The target is a DUF3850 domain-containing protein from Acetobacter.

Target sequence: MEHPSRREGVRHKLKIKPSYFAALKRGEKTCEIRLNDRDYRVGDVLDFAPIRDDGTYTGEVATYGVSHVLKDFEGLAEGYVALSLR

Starting antibody Fv, with VH and VL each numbered sequentially: VH: EVQLVESGPALVKPTQTLTLTCSFSGFSVSSPLLHVSWIRQPPGKALEWLALIGLGPKPGYITYSSSLKTRLTISKDTSKSQVVLTMTNMDPVDTATYYCARGYDTEDKFDIRFDLWGRGTLVTVSS VL: QPVLTQPPSASGTPGQRVTISCSGSSSNVGGSLVSWYQQVPGTAPKLLIYGSNKRPSGVPDRFSGSKSATSASLAISGLQSEDEADYYCAADDLSEDIEVVFGGGTKLTVL

Folding the sequences together gives this model.
Amino acid sequence: MEHPSRREGVRHKLKIKPSYFAALKRGEKTCEIRLNDRDYRVGDVLDFAPIRDDGTYTGEVATYGVSHVLKDFEGLAEGYVALSLR
Amino acid sequence: EVQLVESGPALVKPTQTLTLTCSFSGFSVSSPLLHVSWIRQPPGKALEWLALIGLGPKPGYITYSSSLKTRLTISKDTSKSQVVLTMTNMDPVDTATYYCARGYDTEDKFDIRFDLWGRGTLVTVSS
Amino acid sequence: QPVLTQPPSASGTPGQRVTISCSGSSSNVGGSLVSWYQQVPGTAPKLLIYGSNKRPSGVPDRFSGSKSATSASLAISGLQSEDEADYYCAADDLSEDIEVVFGGGTKLTVL
Repeated sequence: MEHPSRREGVRHKLKIKPSYFAALKRGEKTCEIRLNDRDYRVGDVLDFAPIRDDGTYTGEVATYGVSHVLKDFEGLAEGYVALSLR
Repeated sequence: EVQLVESGPALVKPTQTLTLTCSFSGFSVSSPLLHVSWIRQPPGKALEWLALIGLGPKPGYITYSSSLKTRLTISKDTSKSQVVLTMTNMDPVDTATYYCARGYDTEDKFDIRFDLWGRGTLVTVSS
Repeated sequence: QPVLTQPPSASGTPGQRVTISCSGSSSNVGGSLVSWYQQVPGTAPKLLIYGSNKRPSGVPDRFSGSKSATSASLAISGLQSEDEADYYCAADDLSEDIEVVFGGGTKLTVL
């Protein structure tokens, strides 16, 4: 185990459509694709806040850990990553 | 020219209601991601955010500082390119420069940034 | 009262590197992206950093931002006399509804 593991997992707050939020909570959605502008890493935590199309927050949060980061992969737009959630 | 201009009274008496207008020009307001906030700064003190309203064509979201929300009302008239703030029951401690600022957020994350500011308008609350 | 904590002052000499901290909580800096503003006395604030570490066009690359855990930092390298200003951090706070919170500001003096 190398010393870089001292980096504590970053907690990211992310917006999500309410339908995707419901799918996350049902265990149906287990992957998130996003522009990697936050340097997502395994061990980071994602707090999803459902925001309706009119911009209103529903008041709920669901939290998931990042178990894998797929990047630089054919089929992803440049700069995007696929995040496996658990 | 892209700009925001604050207007309103320079002097108000305690207990009066303050009405401030932010007039904006030079940019499109079709995006639901654009918003205008009011932010104040008492002389020699820190910035304090007051309220935010989305500029998009539909009734957008509105948020208020939780400590001041009972005194604040924010509204927009997009046909006039204006955002209006009212603040009730003014007190000398509310003496400040009041700014309006354009913000831009993203669909995916909480990424507040105020990329365009008015010059500010000083409001003095005094008997 | 400001929600985000900044040192009230900072100082340096020309050419030095200065950092300004912004301490928050998991409800704001920890989970939201941070912006920084420069305010020259008597003028409106100007956006200096957004997205925690990105510069708008026209901001020199000697200004940089970073974030770790619930704290953010603005660094100014190659300090110049015109950098003398007040600096504020800001972030969304989600502890109740969504609102914007500012730091208390840091007065930077160039000696």

All structures and effects on binding described here are computed predictions, not measurements.

The first step, VH K109Y in CDR-H3, is predicted to be beneficial for binding. Lys109 forms a salt bridge with target Asp37 and lies against Arg38. Tyr109 gives up the charge pair but packs against target Leu14, Asp37 and Arg38, hydrogen-bonds to Asp37 and Tyr40, and adds a backbone hydrogen bond to Lys15. Which of these contacts matters most is unclear from this swap alone. The variant becomes the running best.

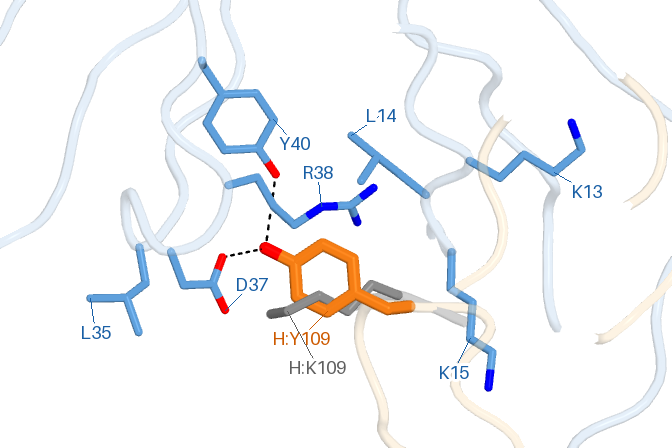
VH K109Y near target Leu14, Lys15, Asp37, Arg38 and Tyr40, with the old side chain gray, the new one orange and target residues blue. Dashes in these pictures mark polar contacts in a single prediction; some don't hold up in repeat predictions, and the text doesn't count them.

The VH D108L variant is predicted to perform far worse than the running best. Asp108 pairs backbone to backbone with target Lys15 and holds Arg34 through a backbone hydrogen bond and a salt bridge. With leucine, the complex cannot be modelled reliably. Placing a hydrocarbon where a carboxylate meets an arginine probably removes an anchor for the loop.

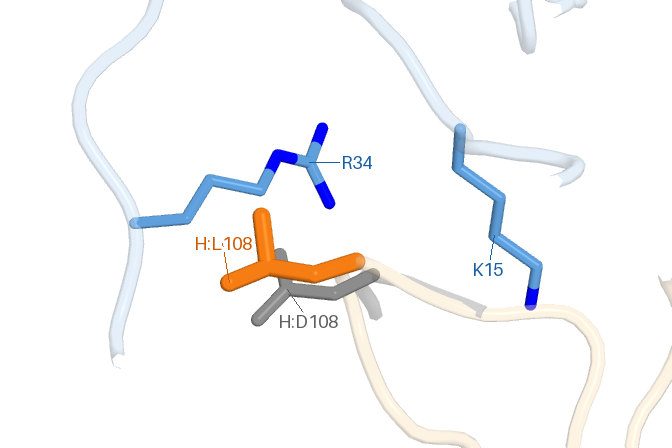
VH D108L with target Lys15 and Arg34.

With VH G60A in CDR-H2, predicted binding deteriorates. Gly60 only grazes target Asp54 and Thr56, yet the alanine variant has no dependable placement on the target. Such faint contacts do not explain the loss, though the loop may need a backbone conformation that glycine adopts more easily.

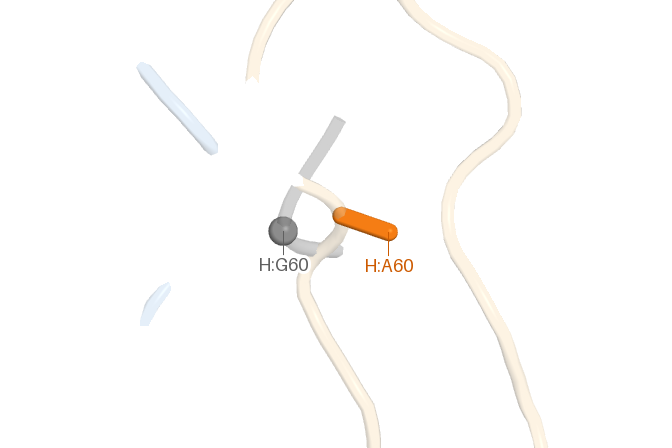
VH G60A, with no target residue close enough to be drawn.

The binder with VL G30D in CDR-L1 should, by prediction, bind far more avidly than the running best. Gly30 offers only a backbone hydrogen bond to target Lys13. Asp30 keeps it, packs against target Arg11 and forms a salt bridge with that arginine. The new charge pair appears to outweigh a lost contact between VL Leu94 and target Lys13. The swap is carried forward alongside VH K109Y.

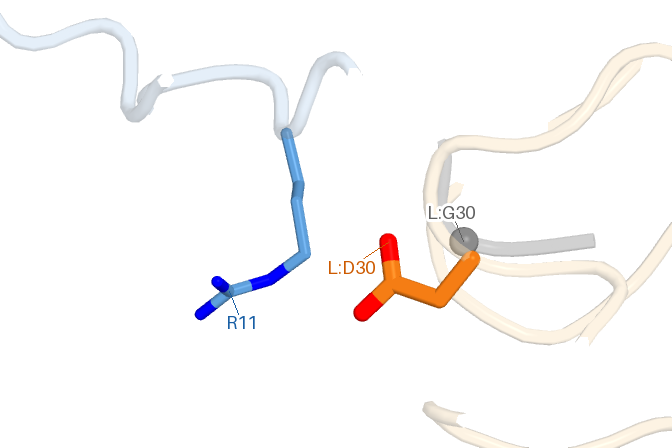
VL G30D with target Arg11.

The modelled effect of VH F110M is to reduce binding sharply. Phe110 rests on target Lys13, Lys15, Ala49 and Ile51. Met110 retains the two lysines and gains a backbone pairing with Lys13, but leaves Ala49 and Ile51. Elsewhere, VL Leu94 regains target Lys13, while VH Tyr109 loses its backbone hydrogen bond to target Lys15. A slim, flexible side chain seems to cover this patch less well than a flat ring.

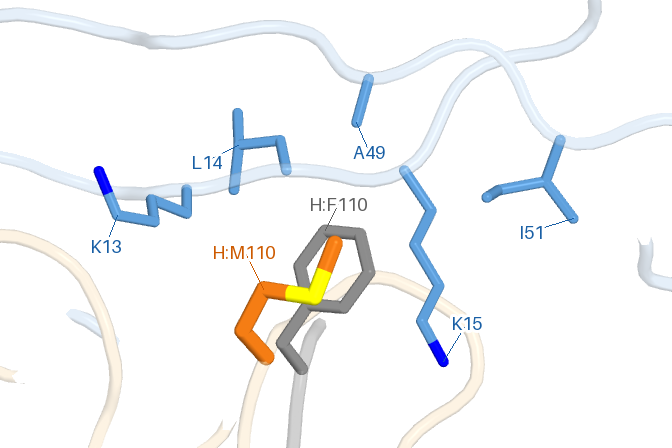
VH F110M with target Lys13, Lys15, Ala49 and Ile51.

VL G31D probably makes a much worse binder, according to the prediction. Gly31 forms a backbone-to-backbone hydrogen bond with target Lys13, and with aspartate no trustworthy arrangement of the complex emerges. Although the nearby target surface carries positive charges, so close an approach of the two backbones may leave no room for a side chain.

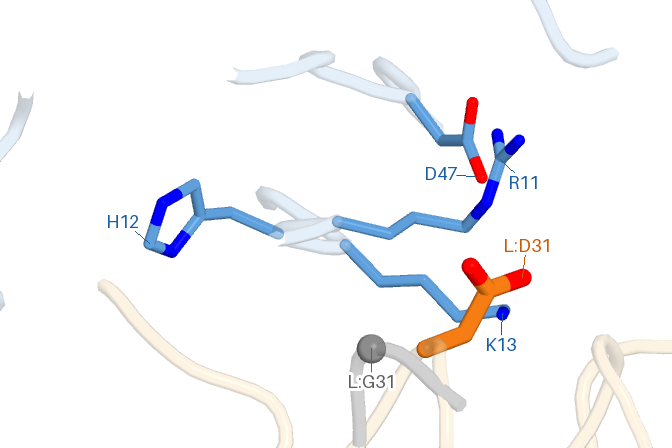
VL G31D laid onto the earlier design's pose, with target Arg11, His12, Lys13 and Asp47.

For predicted binding, VH F110W is strongly detrimental. Tryptophan touches the same target residues as phenylalanine: Lys13, Lys15, Ala49 and Ile51. The losses lie elsewhere, as VH Asp108 gives up its salt bridge to target Arg34, VH Tyr109 its hydrogen bond to target Tyr40, and VL Leu94 its packing on target Tyr57. The larger ring likely displaces its neighbours. Together with the methionine result, this suggests a site closely matched to phenylalanine.

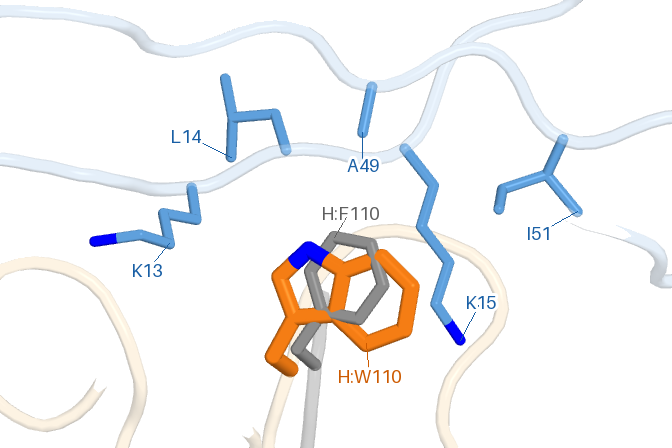
VH F110W with target Lys13, Lys15, Ala49 and Ile51.

The VL G31S variant performs far worse than the running best in the prediction. In place of the glycine's backbone pairing with target Lys13, there is again no well-defined binding mode. Since small, neutral serine fails as aspartate does, the likely obstacle is crowding or backbone geometry rather than charge.

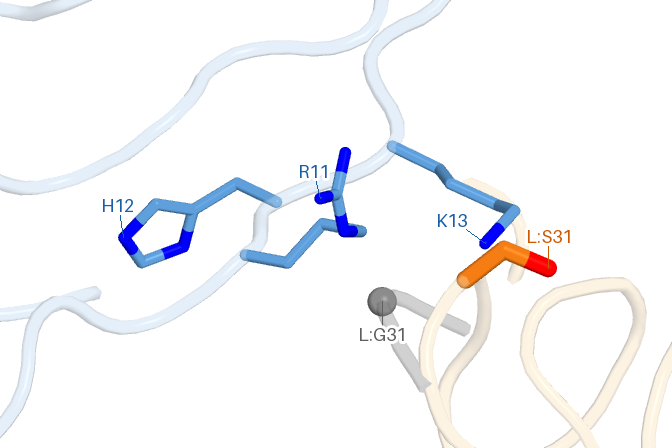
VL G31S laid onto the earlier design's pose, with target Arg11, His12 and Lys13.

With VL I98V in CDR-L3, computed binding holds steady. Isoleucine and valine both pack against target Tyr57, so the extra carbon of isoleucine appears dispensable. The running best keeps Ile98.

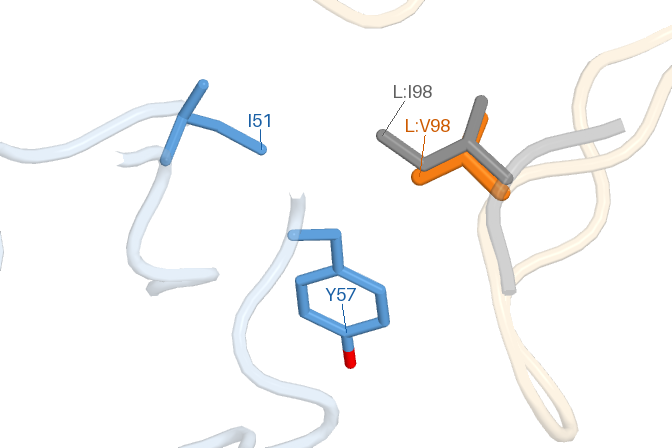
VL I98V with target Ile51 and Tyr57.

The binder with VH Y109T is expected to bind about as avidly as the running best. Threonine loses the tyrosine's contacts with target Leu14, Asp37, Arg38 and Tyr40, but keeps the backbone hydrogen bond to Lys15 and adds a hydrogen bond to the backbone of Lys13. The salt bridge from VH Asp108 to target Arg34 and the packing of VH Phe110 on target Ile51 also disappear. The ring is evidently not essential. The bond to Lys15, shared by tyrosine and threonine but absent with the original lysine, may matter more. Tyr109 is retained.

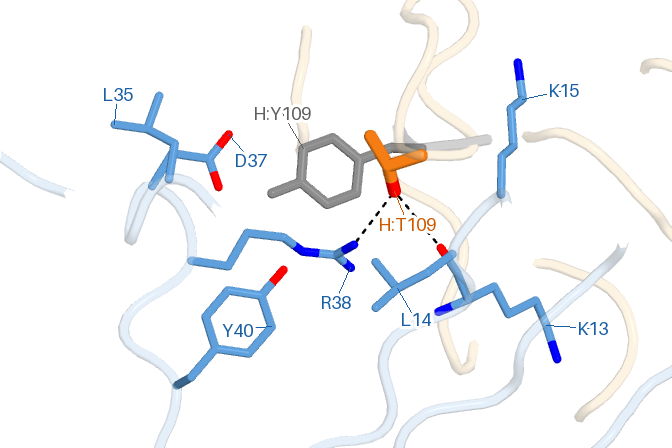
VH Y109T with target Lys13, Leu14, Lys15, Asp37, Arg38 and Tyr40.

What VL I98T does, in the model, is reduce binding. Threonine still lies against target Tyr57, so the contact alone does not explain the drop. It resembles the tolerated valine in shape but has a hydroxyl in place of a methyl, which suggests that this spot prefers a nonpolar surface.

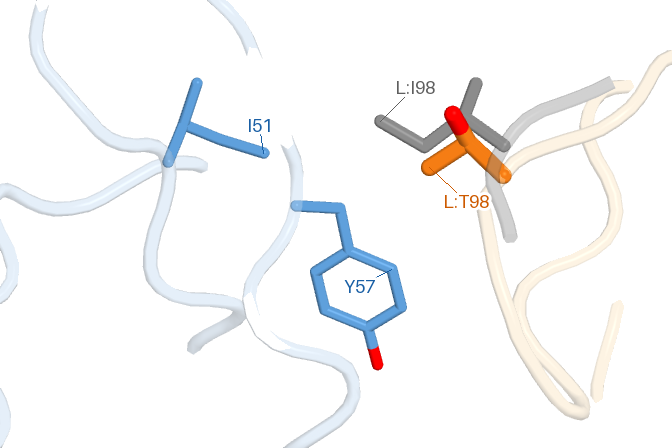
VL I98T with target Ile51 and Tyr57.

VH E107Q is probably a neutral change for predicted binding. Glutamate and glutamine both make only glancing contact with target Lys15, so the negative charge seems to contribute little. Glu107 stays.

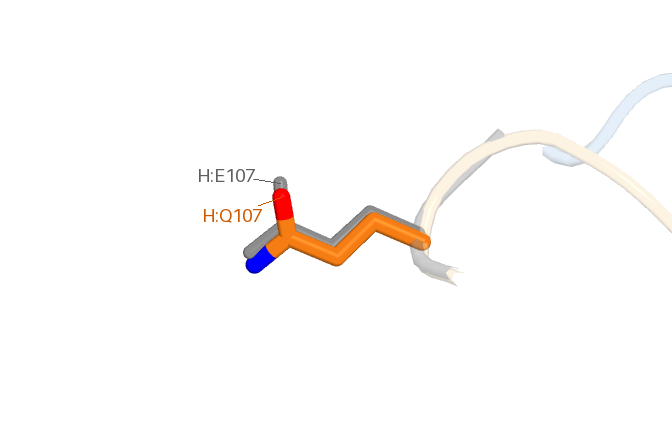
VH E107Q, with no target residue close enough to be drawn.

VL V29L is computed to be detrimental to binding. Neither residue has a persistent contact with the target, so the cause is not visible at the interface. Leucine may disturb the shape of CDR-L1, which presents VL Asp30 and Gly31.

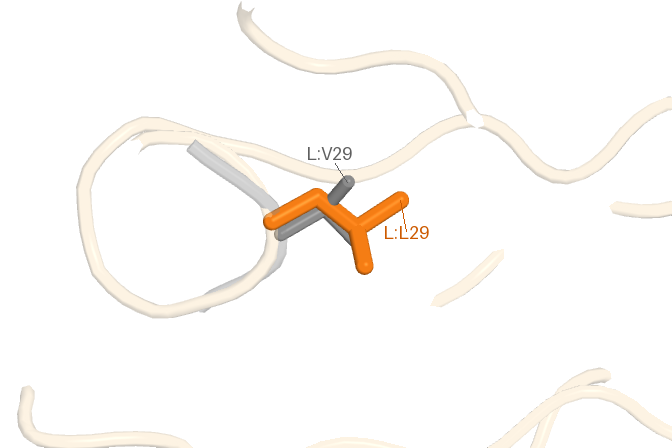
VL V29L, with no target residue close enough to be drawn.

The VH Y109P variant is modelled as performing far worse than the running best. Whereas tyrosine reaches target Leu14, Lys15, Asp37, Arg38 and Tyr40, proline yields no credible complex. Because threonine is tolerated, losing the aromatic ring is an unlikely cause. Proline lacks a backbone NH and restricts the chain, so it probably disrupts the hydrogen bonding along target Lys15.

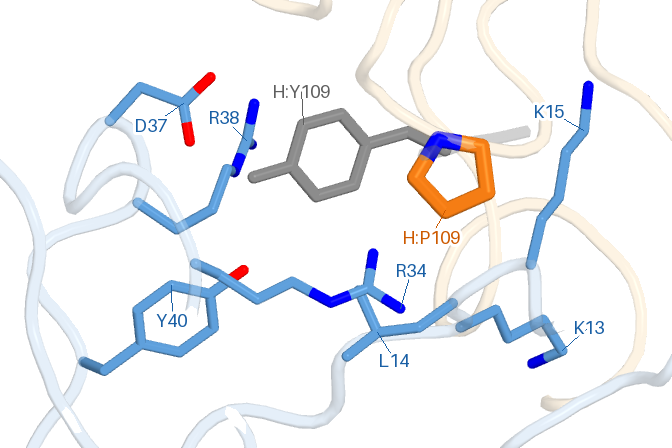
VH Y109P laid onto the earlier design's pose, with target Lys15, Arg34, Asp37, Arg38 and Tyr40.

With VL D30S, predicted binding deteriorates steeply. Serine preserves the backbone hydrogen bond to target Lys13 but loses both the packing and the salt bridge with Arg11. Glycine and serine thus both fall well short of aspartate, pointing to the carboxylate as the source of its advantage.

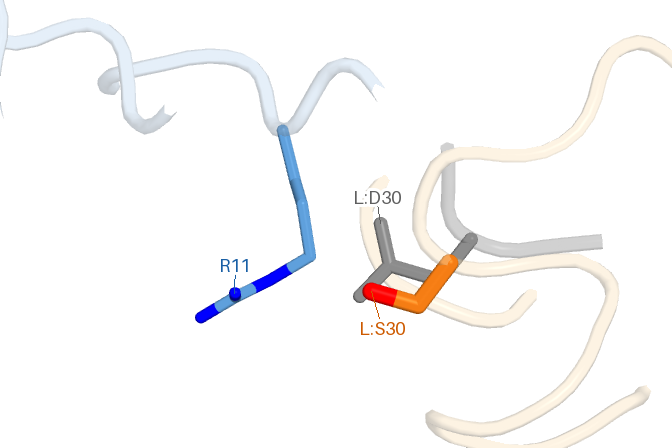
VL D30S with target Arg11.

The binder with VH T106S is predicted to bind more avidly than the running best. Threonine and serine make the same backbone hydrogen bond to target Lys15, so the contacts do not account for the gain. Removing the methyl group may let CDR-H3 settle more comfortably. This swap is kept.

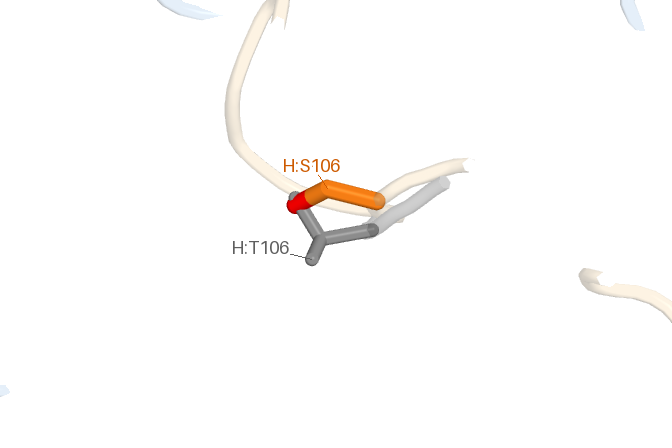
VH T106S, with no target residue close enough to be drawn.

The best design overall combines VH T106S, VH K109Y and VL G30D. It has a confidently modelled interface and is predicted to bind far better than the starting Fv.

Final sequence: VH: EVQLVESGPALVKPTQTLTLTCSFSGFSVSSPLLHVSWIRQPPGKALEWLALIGLGPKPGYITYSSSLKTRLTISKDTSKSQVVLTMTNMDPVDTATYYCARGYDSEDYFDIRFDLWGRGTLVTVSS VL: QPVLTQPPSASGTPGQRVTISCSGSSSNVDGSLVSWYQQVPGTAPKLLIYGSNKRPSGVPDRFSGSKSATSASLAISGLQSEDEADYYCAADDLSEDIEVVFGGGTKLTVL

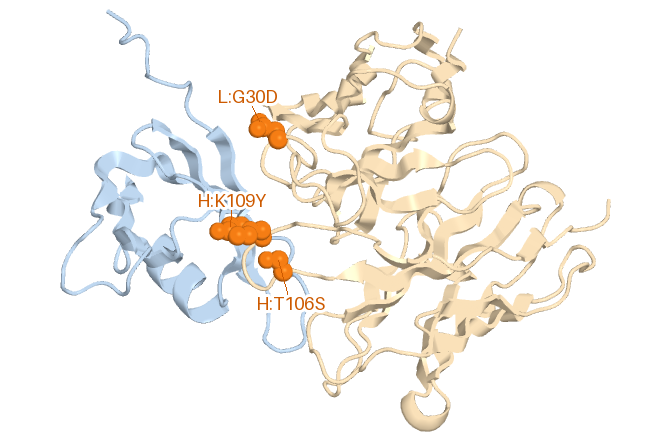
The whole final complex, with the target pale blue, the binder pale orange and the side chains that differ from the start as orange spheres.

The predictions favor a binder that hydrogen-bonds through its backbone to the target strand carrying Lys13 and Lys15, and sets acidic side chains against the surrounding positive charges. VL Asp30 pairs with target Arg11 and VH Asp108 with target Arg34. VH Asp105 pairs with target Lys15, although that position is untested. VH 110 is best served by phenylalanine, VL 31 by glycine and VL 98 by nonpolar isoleucine or valine against target Tyr57. VH 109 accepts tyrosine or threonine, VH 106 prefers serine to threonine, and VH 107 takes glutamate or glutamine equally well.

The same predictions argue against removing the carboxylate at VL 30 or VH 108, adding a side chain at VL 31, placing proline at VH 109, or substituting methionine or tryptophan at VH 110. Smaller penalties follow from threonine at VL 98, and from enlarging VH Gly60 or VL Val29, even though those two make little or no contact with the target.